The surface that the binder covers on the HIRAN domain-containing protein of Phoenicibacter congonensis is assembled from helices, strands and the loops between them. Leucines, phenylalanines and other nonpolar residues make up much of it, interspersed with acidic and basic side chains. The binder, a 75-residue minibinder, meets this surface with three helices.

The target sequence is: MDTGITTYKTDDALSTLLNNNKFGISDFSKPFAGEILLFSEARVAGTKNVFNIDEIVDELECGQRVKLQRDPHNLGDKWAVKIFDSKGRTVGYLSSDCSEVVSRLLGAGKSLFANVSNLQVRSGWHLIELEVYLDD

The starting binder sequence is: MSEGSDEEVREILIELIEDILEAPKSSKASPDPWADAVAIILVFFLKEYQDVLSRERQSEIAKLMNRVIRKLSSQ

Backbone model:
Amino acid sequence: MDTGITTYKTDDALSTLLNNNKFGISDFSKPFAGEILLFSEARVAGTKNVFNIDEIVDELECGQRVKLQRDPHNLGDKWAVKIFDSKGRTVGYLSSDCSEVVSRLLGAGKSLFANVSNLQVRSGWHLIELEVYLDD
Amino acid sequence: MSEGSDEEVREILIELIEDILEAPKSSKASPDPWADAVAIILVFFLKEYQDVLSRERQSEIAKLMNRVIRKLSSQ
């Protein structure tokens, strides 16, 4: 160890959090196995700004897989996550209450997938909710 | 059954959040490594407790941790 103990104490605080048995967290050296549900009702935002949204939503079905892609150059939010249908058309963005977790996990190389879980269509707006899983 | 387990898990989660928020952070350190660590901790937590948490509770916890992560990264 060198004289940088103060810097290592900040990193050691993270290590202490991870190794504290009071959290009940398992051995972190094991790979993630199976599907882990992150969000059961992740809202899709920005649908009103999608030009052909009515056509796109008419073709969506509950249970349908959608693609999640980081949009780090988004001027409004570098943690934005864009959503595409199976034809590559933009559906919208993940709501900000879900998007930073998803963006950071995608950026770390984790495999995430999402399925449509709820669709409601009304004049002038659309409710689209997703189930988001980590599958590592 | 699941109500008792939920209360224990909730208490553990509250302690985890308090430890994350109280952990000392260097003023020179980037907030991104801490926020990445919190995202990873969320995944381990959900994996450990998914058998006793409802789907709605898992989603609520993930949204709570998303809020914590945004606070860390907004510095």

All structures and binding outcomes described here are predictions, and none has been checked by experiment. Each mutant is made from the best design so far and compared with it, and mutations always refer to the binder.

The first mutant, L16V/L46M, underperforms the starting design in silico. In the first helix, the shorter Val16 loses the contact that Leu16 makes with target Phe23, while in the second, Met46 lies against target Ile36 instead of Leu38. The binder shifts, and its Ile12 and Asp19 also let go of target Phe23 and Lys22. A loosened first helix may explain the decline.

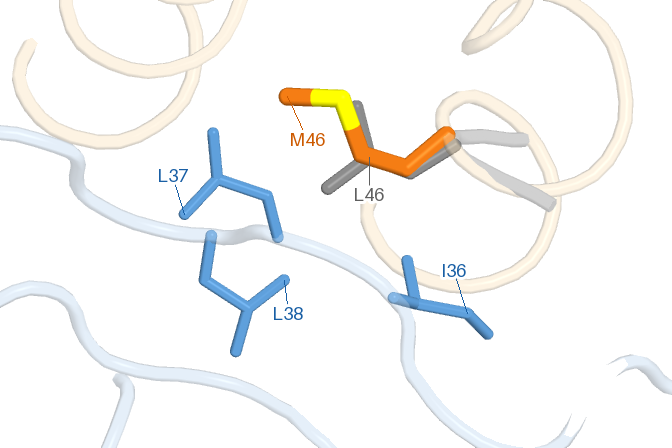
L46M beside target Ile36, Leu37 and Leu38, with the old side chain in gray, the new one in orange and target residues in blue. Each close-up shows one of several predicted models, with close polar atoms joined by dashes; the discussion ignores those that don't recur across predictions.

V43Y/R70Y underperforms by a wide margin in silico. Val43, in the second helix, sits among target Phe32, Leu105 and Leu134; tyrosine reaches Lys110 but leaves Leu105, and neighbouring binder residues lose their nonpolar contacts. In the third helix, Tyr70 gives up the arginine's salt bridges to target Asp77 and Glu100. The ring at position 43 may be too bulky for its site, although the two effects are not separated.

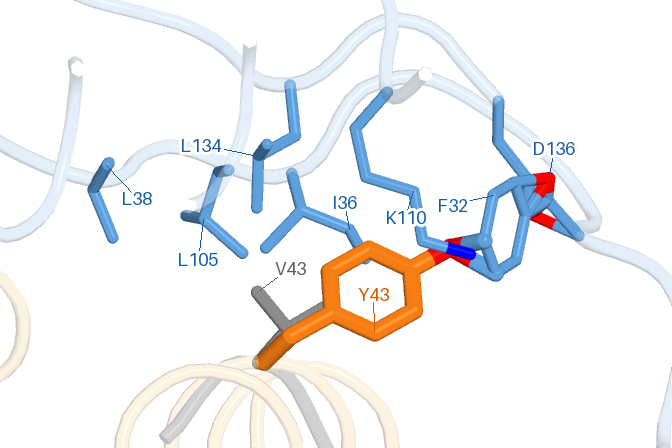
V43Y among target Phe32, Leu105, Lys110 and Leu134.

A large loss in silico also follows K25N/A39F. Binder position 25 has no stable target contact in either form. Phe39, in the second helix, extends the alanine's contact with target Leu105 to Val101 and Arg104, but the binder moves, losing its hold on target Phe23 and a backbone hydrogen bond to Arg104. The ring plausibly acts as a wedge.

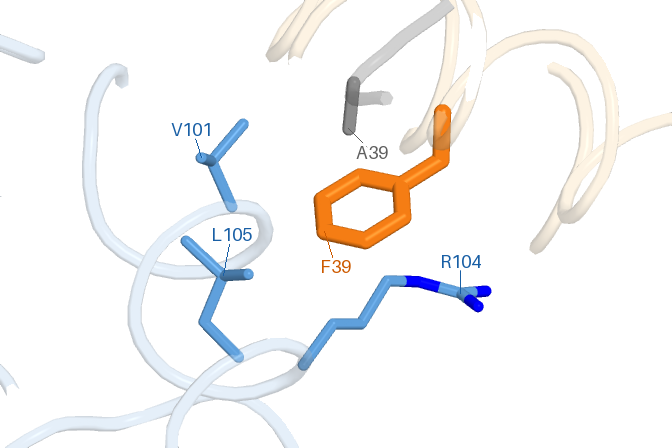
A39F next to target Val101, Arg104 and Leu105.

K63R/R70W performs on a par with the starting design in silico and is not kept. In the third helix, Arg63 preserves the lysine's salt bridge to target Asp97 and exchanges the one to Glu41 for backbone hydrogen bonds to Ser40 and Glu41. Trp70 only grazes target Glu100. Unless Arg63 compensates, the polar network of Arg70 appears dispensable, which points toward Tyr43 as the difficulty in V43Y/R70Y.

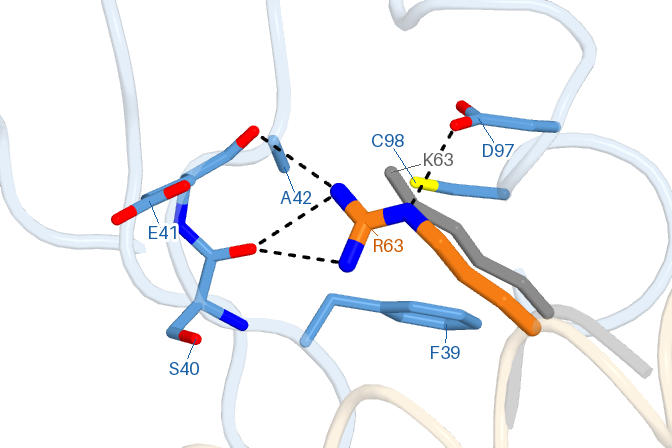
K63R with target Phe39, Ser40, Glu41 and Asp97.

With L46Y/K63E, the binder underperforms severely in silico, and no reliable placement on the target emerges. New contacts therefore cannot be read. Glutamate would put a negative charge where Lys63 pairs with target Glu41 and Asp97, and tyrosine could crowd the site where Leu46 meets target Leu38. Either might be sufficient.

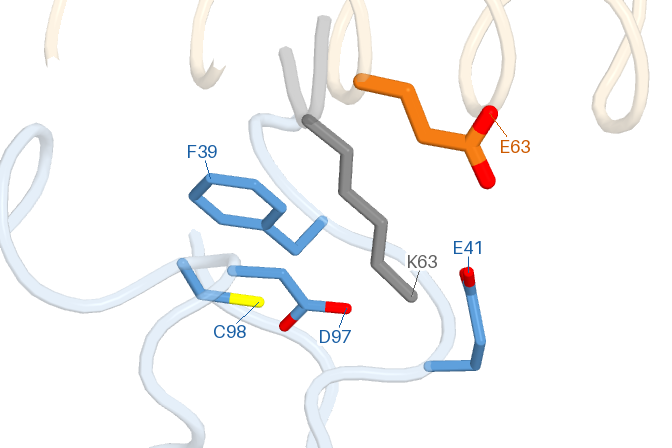
K63E laid onto the earlier design's pose, near target Phe39, Glu41, Asp97 and Cys98.

A37Y/K63Y likewise underperforms heavily in silico. In the second helix, Ala37 touches target Leu14, whereas Tyr37 lies against Ile25 and Phe28 in a shifted complex. Tyr63 makes no lasting contact, and the first helix loses target Lys22 and Phe23. Taken together, the substitutions at position 63 suggest that this acidic part of the target prefers a cation, though each comes with a second mutation.

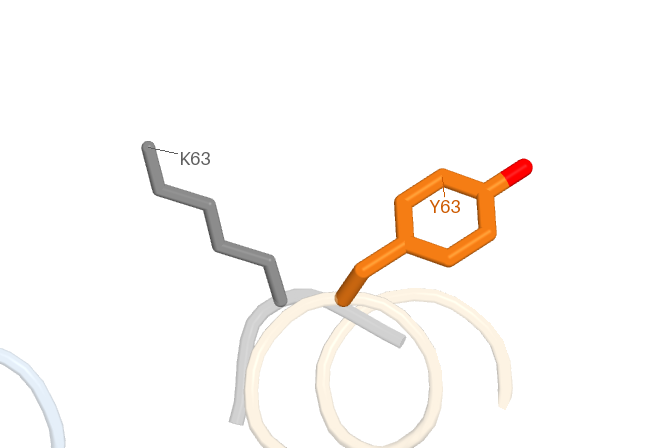
K63Y with the old binder laid onto the new pose, where no target residue is close enough to be drawn.

In silico, Y49L/R55E underperforms markedly. Leucine lacks the hydroxyl with which Tyr49, in the second helix, hydrogen-bonds to the backbone of target Phe23. In the third helix, Glu55 still rests on target Leu37 but loses the arginine's hydrogen bond to Tyr133 and sets a like charge beside Glu131, formerly a salt-bridge partner. Repulsion and lost polar anchors probably both contribute as the binder shifts.

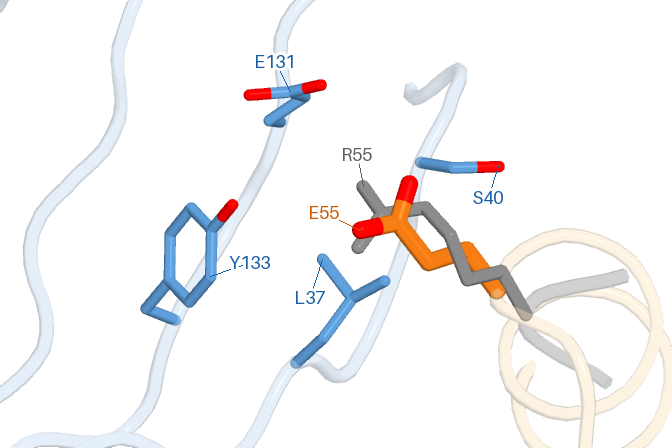
R55E facing target Leu37, Glu131 and Tyr133.

The mutant D19H/V43L underperforms in silico, though less drastically. His19 forfeits the first helix's salt bridge to target Lys22 and merely brushes Leu14. Leu43 has the same partners as valine, target Phe32, Leu105 and Leu134, yet the binder settles differently and its Leu16 leaves target Phe23. The missing charge pair or the longer side chain could be responsible.

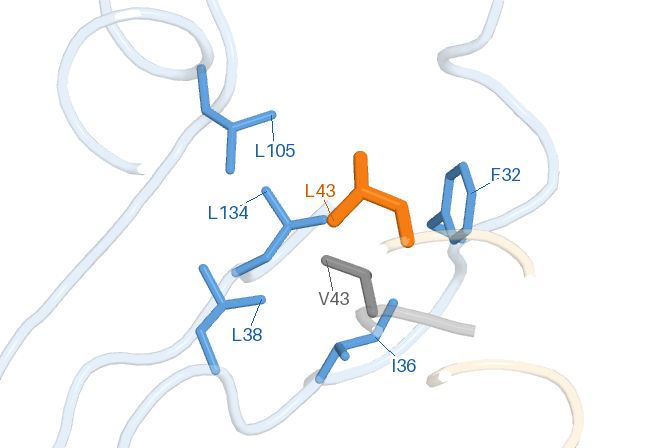
V43L among target Phe32, Leu105 and Leu134.

F44Y/E56V underperforms sharply in silico and yields no dependable model of the complex. Phe44, in the second helix, lies against target Phe28 and Phe32, where an added hydroxyl might lack room or a partner. Glu56, in the third, scarcely reaches target Ser40, though valine there could destabilize the helix. The contacts do not settle the cause.

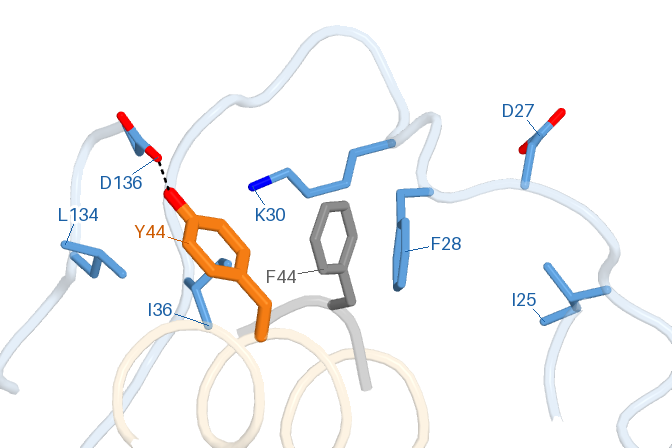
F44Y near target Ile25, Asp27, Phe28 and Lys30.

W34F/F44A outperforms the starting design in silico and becomes the best design so far. Both mutations shrink side chains in the second helix. Trp34 contacts target Ala13, while Phe34 also engages Leu14 and Leu17. Ala44 leaves target Phe28, keeps Phe32 and picks up Ile25, and binder Ile40 now meets Phe32 too. Less bulk may let the helix seat more comfortably, although neither mutation is tested alone.

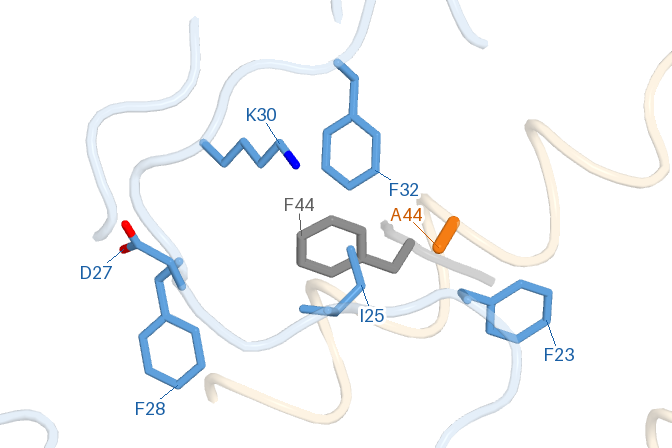
F44A beside target Ile25, Phe28 and Phe32.

Added to this design, S27R/A62I underperforms greatly in silico, leaving the binder without a trustworthy position. Ser27 lies in a loop and has no regular target contact. Ala62, in the third helix, sits directly against the strand bearing target Leu38 and Phe39, so a clash from the larger, branched isoleucine is the likelier explanation.

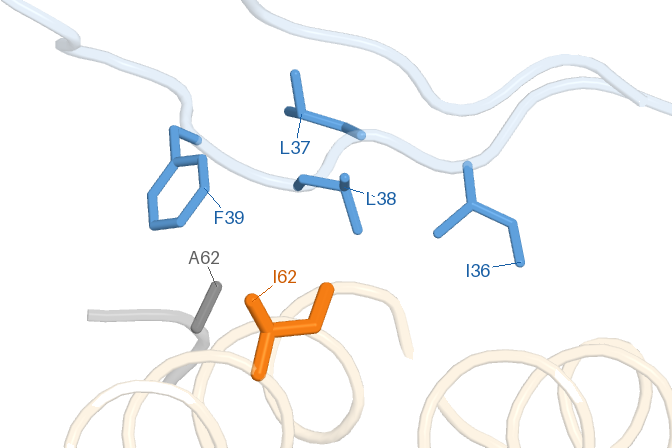
A62I along target Ile36, Leu37, Leu38 and Phe39.

A29I/R70K outperforms the best design so far in silico, and both mutations are carried forward with W34F/F44A. Ile29 gives the binder's loop a nonpolar contact with target Tyr8 that alanine lacks. Lys70 retains the salt bridge to target Glu100 while dropping the arginine's links to Asp77, Ser96 and Ser99, and binder residues 40 and 44 lose Phe32. The new loop contact may account for the gain, since position 70 already appears tolerant.

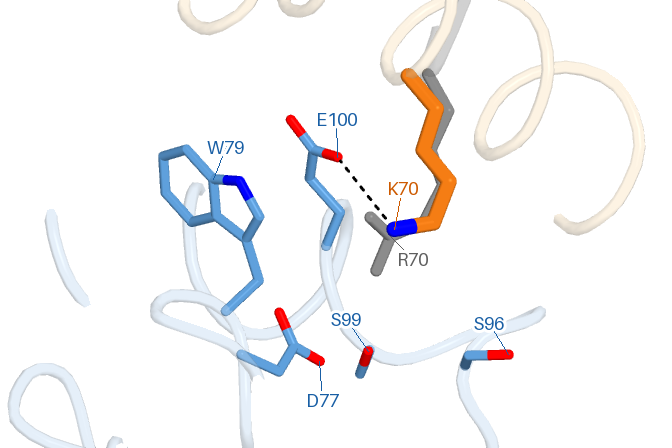
R70K with target Asp77, Ser96, Ser99 and Glu100.

Against this new reference, A35Y/V43I underperforms in silico. Tyr35, in the second helix, rests on target Arg104 just as alanine does. Ile43 adds target Phe32, Ile36 and Leu38 to the valine's Leu105 and Leu134, but binder Asp19 loses its salt bridge and Ile29 leaves target Tyr8. Richer local packing seems to come at the expense of contacts farther away.

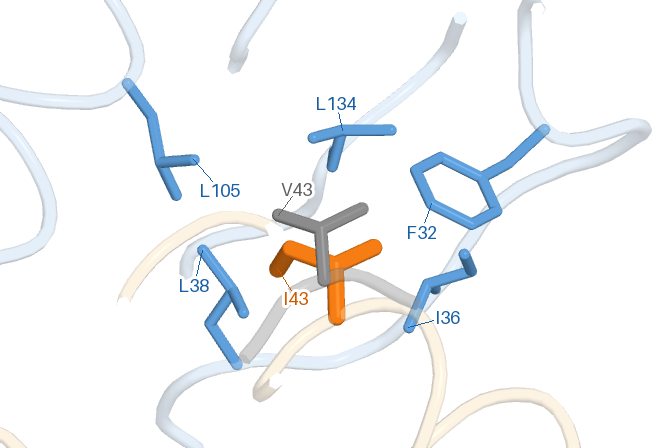
V43I among target Phe32, Ile36, Leu38, Leu105 and Leu134.

For I12M/N66Y, the in silico result is substantial underperformance. Met12, in the first helix, only skims target Phe23, against which isoleucine packs. Asn66, in the third, hydrogen-bonds to the backbone of target Ser96, Asp97, Glu100 and Val101; tyrosine still touches Asp97 and Val101 but forms none of these bonds. A large ring is probably a poor substitute for a compact amide that can both donate and accept them.

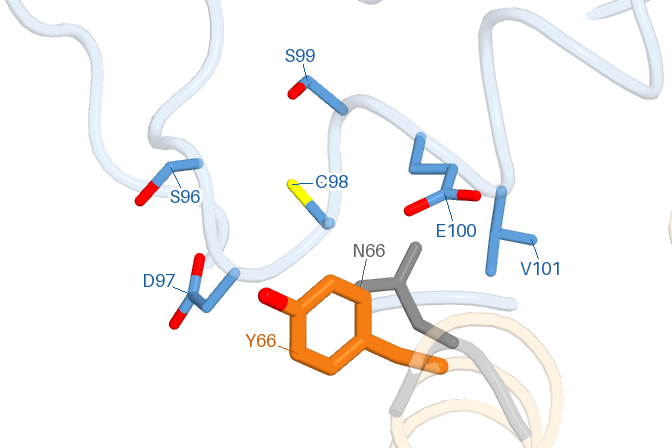
N66Y beside target Ser96, Asp97, Glu100 and Val101.

S30Y/F45W underperforms the best design so far in silico. In the loop, Tyr30 trades the serine's contact with target Thr7 for glancing ones with Thr10, Asp11 and Leu14. In the second helix, Trp45 lies on target Leu17 and Phe23 rather than Ile25. The binder shifts and its first helix loses Phe23 and Lys22, perhaps displaced by the indole.

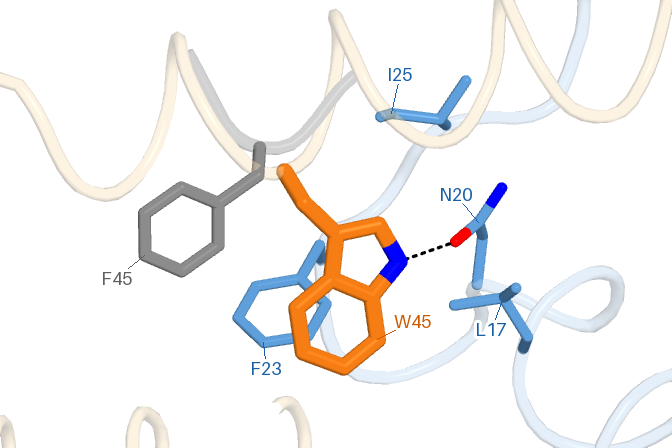
F45W near target Leu17, Phe23 and Ile25.

The third-helix mutant S59L/S73T underperforms considerably in silico. Leu59 extends the serine's contacts to target Leu37 and Leu38 but cannot hydrogen-bond to the backbone of Ser40, and Thr73 loses the hydrogen bond to target Glu100. Binder Leu42 and Leu46 also part from target Val101 and Leu38. The added nonpolar surface apparently fails to repay these losses.

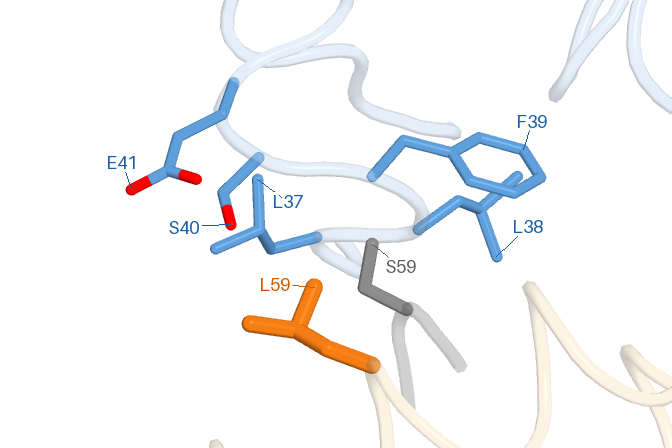
S59L along target Leu37, Leu38, Phe39 and Ser40.

I12Y/N66M also underperforms by a large margin in silico. Tyr12 keeps the contact with target Phe23. Met66 lies against target Phe39, Asp97, Cys98 and Val101, but again the asparagine's backbone hydrogen bonds vanish, and the binder moves. Since the decline recurs with position 12 still engaged, Asn66 is the more probable source, though neither mutant isolates it.

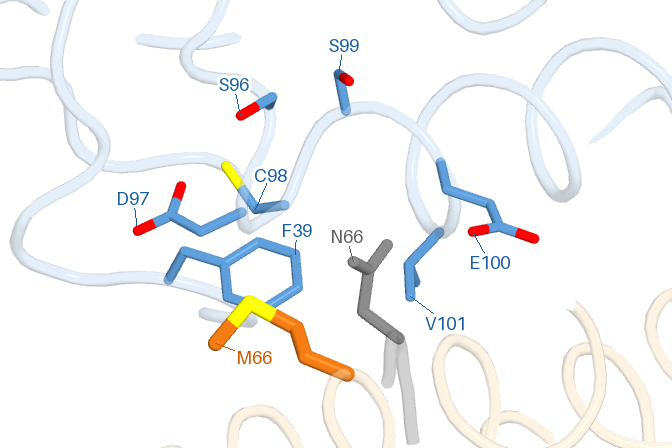
N66M with target Phe39, Asp97, Cys98 and Val101.

The best design overall is A29I/W34F/F44A/R70K, which outperforms the starting design in silico and has a confidently predicted interface. Its sequence is: MSEGSDEEVREILIELIEDILEAPKSSKISPDPFADAVAIILVAFLKEYQDVLSRERQSEIAKLMNRVIKKLSSQ

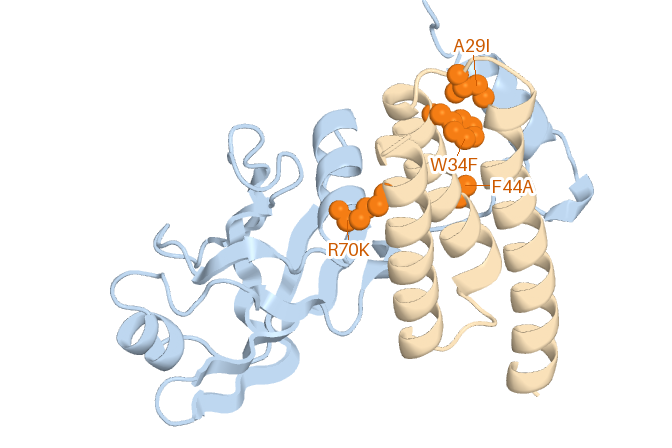
The final complex, with the target in pale blue, the binder in pale orange and the side chains that differ from the start as orange spheres.

On this target, the predictions favor nonpolar packing of modest bulk held in place by specific polar contacts, with the caveat that all mutations come in pairs. The binder's second helix supplies Ala39, Leu42, Val43 and Leu46 to target Val101, Leu105, Leu134 and Leu38, and does best with phenylalanine at 34 and alanine at 44. Binder Ile12 and Leu16 cover target Phe23, Asp19 pairs with Lys22, and Ile29 reaches Tyr8. Binder Asp32 and Asp36 supply acidic partners for target Arg104.

Along the third helix, the predictions favor cations at 55 and 63, facing target Glu131 and the Glu41 and Asp97 pair, and small hydrogen-bonding residues at 59 and 66, facing the target backbone. Position 70 is more permissive, with lysine sufficient beside target Glu100. They disfavor acidic residues at 55 or 63, nonpolar or aromatic replacements for Ser59 and Asn66, and added bulk at 39, 43, 44, 45 and 62, even where a larger side chain touches more of the target.